The binder covers a surface of a bacterial DUF3052 family protein made of one side of a helix, the neighbouring strands and the C-terminal tail. All binding outcomes here are predictions drawn from modelled complexes, and neither they nor the structures are measured.

Target sequence: MPDNPDHPAGNAAPAPVPSAGYSDVPLAQKLGLRAGQTVRLGNQPANWTQLVGLDMEDLNLVADAPYAFGHWFVRWQADLADGAPDWAGNLVPSGMLWVSWPKKAAKVPGDMSEDAVRSAFLPLGLVDIKVCAIDATWSGLKLVRRKGGRVP

Starting design, a helical minibinder of 94 residues: MSVEELLRRAIRALREYRREADEEYADYLDRIIAALEALLRRYEAGEGVEEEIRARAIQAWNFFYYLEDEDEEGDEYIRERILELTEEIIRLLQ

Predicted structure:
């Protein structure tokens, strides 16, 4: 008995429409977040897992222990200054810390800026190497531990 | 060499690196380049932006120095040129 030779295989559900834009890369990939990492989160928005595209069960979440990937959401420089030593001190040597603050256009109350984040962490031995929009509200700055040797 | 010429050369080198840069770093590099271009225009117009220029030069320097492990086989010549140009800017504007 022959199969239905007139059954067209091309009537499958439409393929997802590709994103029209320059930012097709999933947020987790842009942040360097991978399953299995030891992760510390601070004041993250409720939709953080939806934004990054990873299930929380795929991450090893910690609060007061060394971490390899951190994401800290901050609106006020006073809170930044108060918390920065603890965040810097718990970052493992090869890890990364993302600090996020509201974009100016989002009109969220706060006094944060990219320069404020940089200024808070440089004295603590972290340097910034990447900026990323997290979503319509939040910007992020990636910090890593300073290596010894050459200075500017 | 003047601060203006050093900035122009640094911006050109940054743009050269940017053309082949990993997509992961594109937004960061674009922001540094745009900031330095705007500061150069303001500096040429006589505005006192030396502190801002120095800060952005340090930012660029840190990017290229501390990404060494992640960019093992990157364009070493362009990277070293950027480090040298930004070091001189930082020194002149200390």
């Amino acid at each position: 008995m022959p199969d239905n030779p007139d059954h067209p295989a091309g009537n499958a559900a439409p393929a997802p429409v590709p994103s029209a834009g320059y930012s097709d890369v999933p947020l987790a990939q842009k942040l360097g977040l991978r399953a299995g990492q030891t992760v510390r989160l601070g004041n993250q928005p409720a939709n953080w897992t939806q934004l990054v595209g990873l299930d929380m069960e795929d991450l090893n979440l910690v609060a007061d222990a060394p971490y390899a990937f951190g994401h800290w959401f901050v609106r006020w420089q006073a809170d930044l200054a108060d918390g920065a030593p603890d965040w810097a001190g718990n970052l493992v040597p090869s890890g990364m810390l993302w600090v996020s603050w509201p974009k100016k256009a989002a009109k969220v109350p706060g006094d944060m800026s990219e320069d404020a984040v940089r200024s808070a962490f440089l004295p603590l031995g972290l340097v910034d190497i990447k900026v990323c929009a997290i979503d319509a509200t939040w910007s992020g700055l990636k910090l890593v531990r300073r290596k010894g040797g050459r200075v500017p | 060499m003047s601060v203006e010429e050093l900035l122009r050369r640094a911006i050109r080198a940054l743009r050269e690196y940017r053309r082949e840069a990993d997509e992961e770093y594109a937004d960061y590099l674009d922001r540094i380049i745009a900031a330095l271009e705007a500061l150069l225009r303001r500096y040429e117009a006589g505005e006192g932006v030396e502190e801002e220029i120095r800060a952005r030069a340090i930012q660029a320097w840190n990017f290229f120095y501390y990404l060494e492990d992640e960019d093992e086989e990157g364009d070493e010549y362009i990277r070293e040129r950027i480090l040298e140009l930004t070091e001189e800017i930082i020194r002149l504007l200390q």

The target's helix contributes E114, D115, R118 and L122. Its strands contribute V127 to V131 along with L141, K142, V144 and R145, and its tail adds R146, K147, R150, V151 and P152. Residues numbered above 94 always belong to the target, and lower numbers are the binder's unless stated otherwise. Each mutant is made from the running best and compared with it, beginning with the starting design.

The first mutant combines D27S in helix 2, Q59M in helix 3 and I90L in helix 4. The starting design has no reliable placement on the target, so the old residues have no known partners. The mutant scores below the start. It finds no definite pose either, so contacts cannot explain the drop.

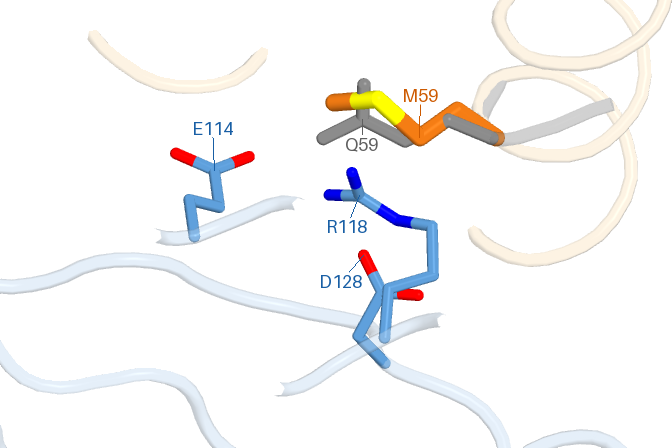
Q59M near target E114, R118 and D128, with the old side chain gray, the new one orange and target residues blue, as in every close-up. Here and below, any dashes link polar atoms that lie close in one sampled model; some don't hold up in repeat predictions, and the text doesn't count them.

Y28F, R56Q and L83E change helices 2, 3 and 4 respectively, again at residues with no assignable contacts. Together they underperform the start in silico. The substitutions remove a hydroxyl, remove a positive charge and add a negative one, but the placement remains uncertain and none can be singled out.

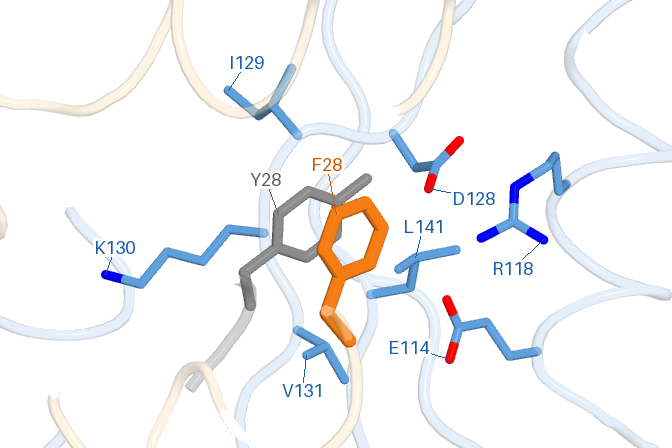
Y28F with target E114, R118, D128 to V131 and L141.

D27M alone replaces a helix 2 aspartate, whose partners are unknown, with a flexible nonpolar side chain. It scores below the start, which remains the running best. The model still offers no dependable interface to interpret.

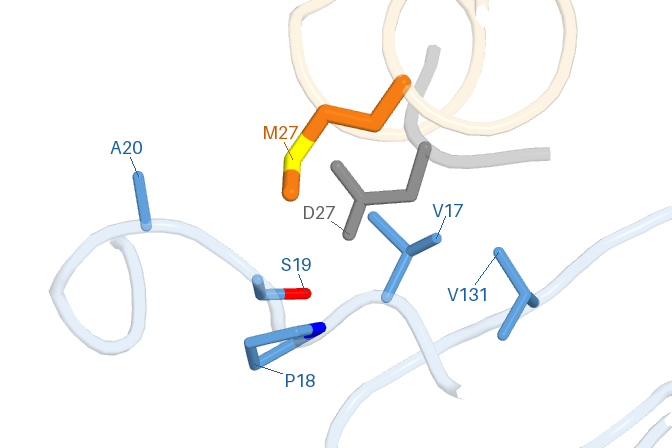
D27M with target V17 to A20 and V131.

Y28H exchanges the phenol of a helix 2 tyrosine, also without defined contacts, for a smaller imidazole. This mutant scores far above the start and becomes the running best. The binder now takes a definite pose, in which H28 hydrogen-bonds to both the backbone and side chain of D128 and rests against D128, I129 and K130. A compact ring with two nitrogens probably suits this strand because it can lie close while meeting polar groups that tyrosine's distant hydroxyl would miss.

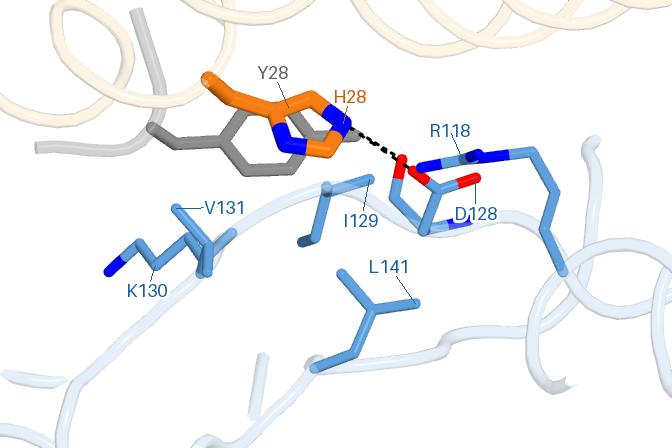
Y28H with target R118, D128 to V131 and L141.

W61D puts a small acid in place of the helix 3 tryptophan that lies against R146, R150, V151 and P152. The result is about level with the running best, and the substitution is not kept. D61 forms a salt bridge with R150, while binder E80 loses its own bridge to that arginine. Charge pairing with the basic tail may roughly make up for the lost ring packing.

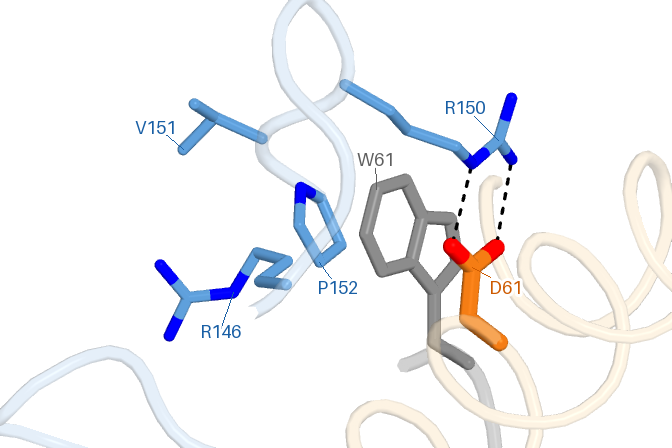
W61D with target R146, R150, V151 and P152.

Y65F, E68D and E70K all fall in helix 3. Y65 leans on K147 and R150 and hydrogen-bonds to the backbone of G148 and R150, E68 grazes K147, and E70 forms a salt bridge with it. The mutant scores about the same as the running best and is set aside. F65 keeps the packing without the hydrogen bonds, and D68 takes over the bridge to K147 as K70 loses steady contact. One acid seems able to stand in for another here, although gains and losses could be cancelling.

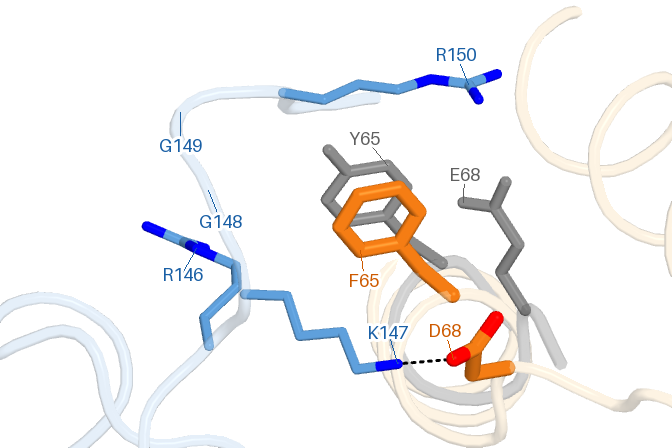
Y65F and E68D with target R146 to R150.

E24M, F63H and E80Y alter three contacts: the salt bridge from E24 in helix 2 to K130, the packing of F63 in helix 3 against I129, and the bridge from E80 in helix 4 to R150. In silico the combination underperforms the running best by a wide margin. The binder can no longer be placed with confidence. Removing two charge pairs while making a nonpolar contact more polar is a plausible cause, but the effects cannot be separated.

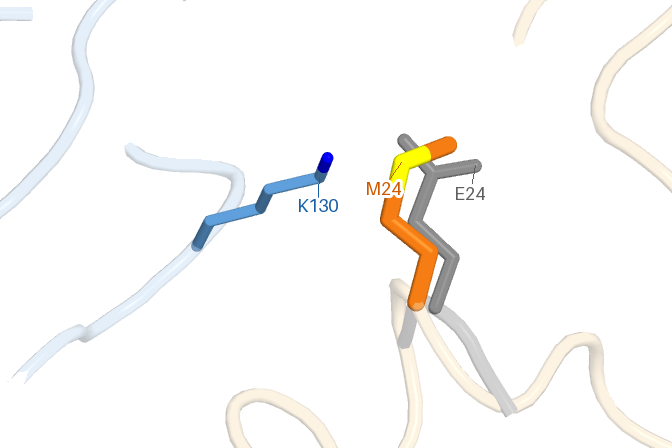
E24M near target K130, with the mutant laid onto the earlier design's pose.

W61Y offers a smaller aromatic ring where tryptophan touches R146 and R150 to P152. It scores far below the running best, and the defined pose disappears. Since aspartate is tolerated here, lost size alone is not the explanation. Tyrosine may supply neither the broad surface of an indole nor a compensating charge.

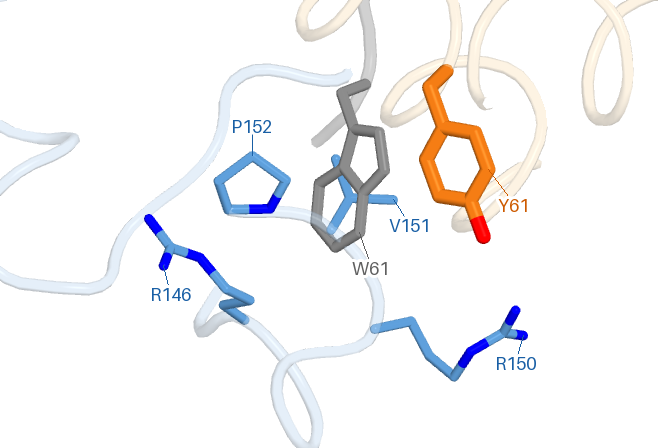
W61Y with target R146, R150, V151 and P152.

H28R replaces the histidine that hydrogen-bonds to D128 and sits along D128 to K130. The mutant falls far below the running best, with no reliable placement. Arginine could in principle pair with D128, so the site probably depends on histidine's short reach and hydrogen-bond geometry more than on opposite charge.

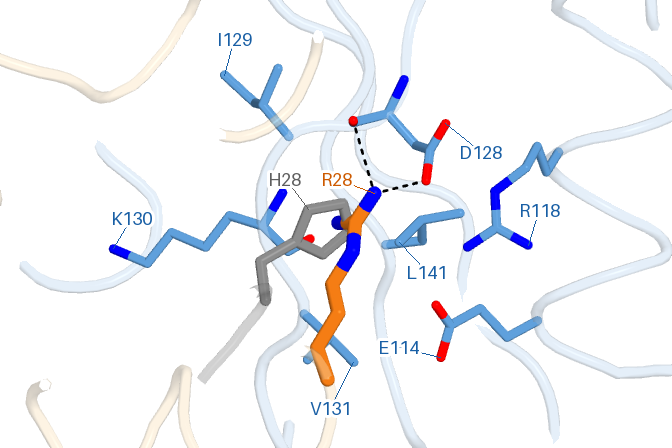
H28R with target E114, R118, D128 to V131 and L141.

E87K reverses the charge of a helix 4 glutamate that pairs with R150 and touches P152. It heavily underperforms the running best in silico, and the pose becomes uncertain. The likely reason is that attraction to the basic tail turns into repulsion.

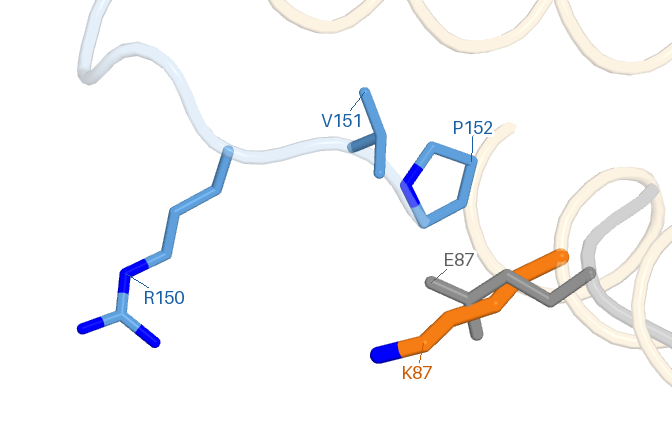
E87K with target R150, V151 and P152.

F63V shortens the helix 3 side chain that rests on I129 while keeping it nonpolar. This mutant scores far below the running best and has no settled pose. Valine may be too short to reach I129, and its branching near the backbone also suits a helix less well.

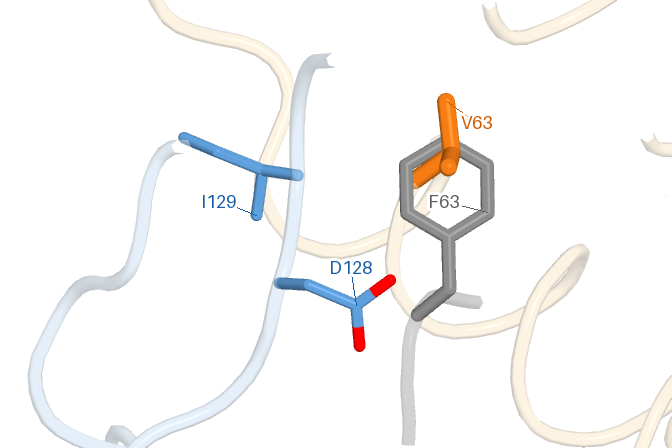
F63V with target D128 and I129.

R31Y in helix 2 comes with E73N and L92Q in helix 4. R31 forms a salt bridge with E114 and touches V131, whereas E73 and L92 make no lasting target contact. The mutant greatly outperforms the running best in silico, and all three substitutions are carried forward. Y31 hydrogen-bonds to E114 and stays against V131, while N73 and Q92 remain off the interface. The pose shifts so that binder E23 meets target V25, binder E24 meets target Q29, and binder D27 pairs with target K30. This added surface may explain the gain, though no one substitution can be credited.

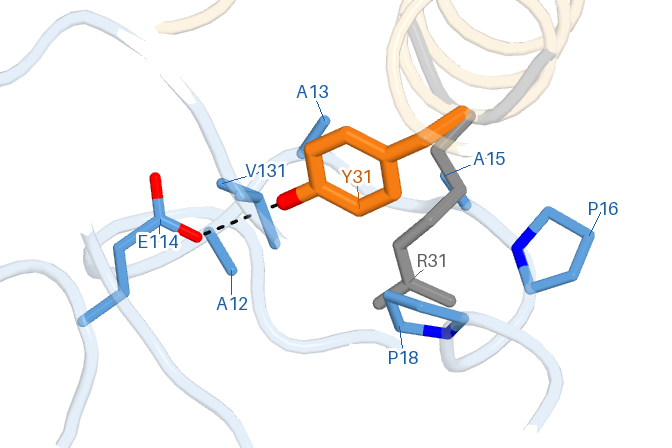
R31Y with target A15, P16, P18, E114 and V131, with the old binder laid onto the new pose.

F63Y in helix 3 is joined by I78V and L83F in helix 4. In the current pose F63 only brushes I129, I78 has no consistent target partner, and L83 lies against R150. The set scores far below the running best. Y63 touches I129 and K130, F83 stays on R150, and D69 gains a salt bridge to K147 as E68 loses one. N62, however, loses both its hydrogen bond to the D128 backbone and its contact with I129. The added hydroxyl may disturb the fit along the strand, or the helix 4 changes may alter the binder's own packing.

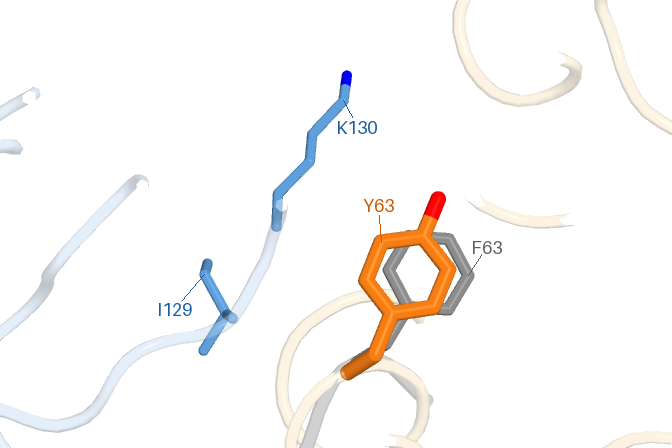
F63Y with target I129 and K130.

Y31R, Y65E and L83F span helices 2, 3 and 4. Y31 contacts E114 and V131, Y65 lies on K147 and R150 with a hydrogen bond to the G148 backbone, and L83 touches R150. This mutant scores above the running best and replaces it. R31 and F83 keep the packing on V131 and R150 respectively. E65 forms a salt bridge with R146, touches G148 and R150, and hydrogen-bonds to the R150 backbone. The pose shifts again, giving up target V25, Q29 and K30 while H28 recovers its bonds to D128. An acid facing the basic tail and the restored histidine contacts are both plausible contributors. The result also shows that a gain is possible with F83 and without Y31.

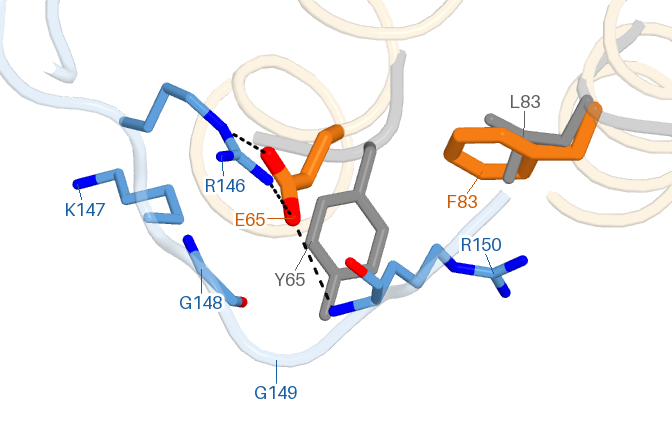
Y65E and L83F with target R146 to R150, with the old binder laid onto the new pose.

E65D and E68A in helix 3 accompany F83M in helix 4. E65 pairs with R146 and contacts G148 and R150, E68 now pairs with R150, and F83 rests on that same arginine. The mutant outperforms the running best in silico and is kept. D65 bridges both R146 and R150, while A68 and M83 have no steady hold on the target. Elsewhere Y25 gains contact with I129, Y66 moves from K147 to V127, E70 leaves K147, E80 loses its bridge to R150, and R31 comes near the like-charged R118. The shorter acid may sit better between the two arginines, but its effect is not isolated.

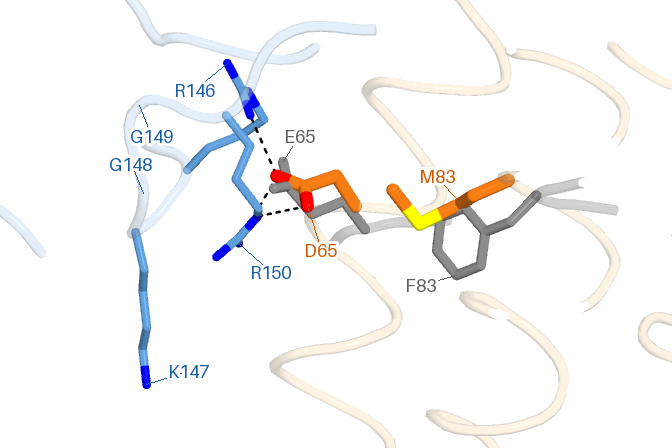
E65D and F83M with target R146 to R150.

That mutant is the best design overall, scoring far above the start with a confidently predicted interface. It carries Y28H, Y65D, E68A, E73N, L83M and L92Q, with position 31 back at its original arginine.

Final sequence: MSVEELLRRAIRALREYRREADEEYADHLDRIIAALEALLRRYEAGEGVEEEIRARAIQAWNFFDYLADEDENGDEYIRERIMELTEEIIRQLQ

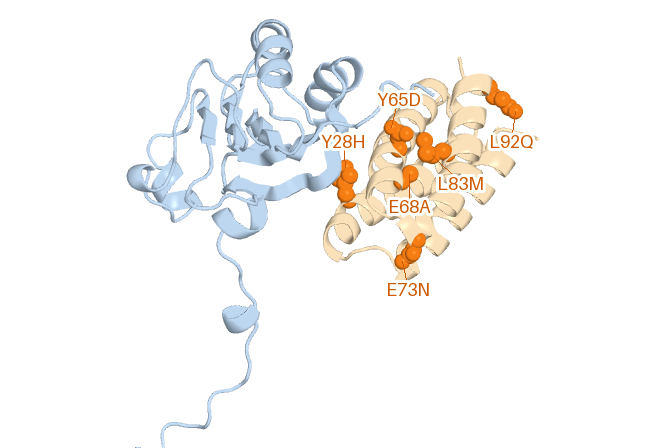
The whole final complex, with the target pale blue, the binder pale orange and side chains that differ from the start as orange spheres.

The predictions favor a binder that fits closely along the target's D128 to K130 strand and presents acids to its basic tail. The clearest preference is for histidine at 28, hydrogen-bonded to D128. Phenylalanine at 63 covers I129, joined in the final model by Y25 and Y66. At the tail, tryptophan at 61 spans R150 to P152, with aspartate an about equal alternative, and glutamate is favored over lysine at 87. An acid at 65 features in two gains, though always alongside other changes. Salt bridges from E24 to K142, R31 to E114 and R56 to D115 round out the modelled interface, but none is tested alone. The predictions argue against tyrosine or arginine at 28, tyrosine at 61, valine at 63 and lysine at 87, and less certainly against histidine or tyrosine at 63.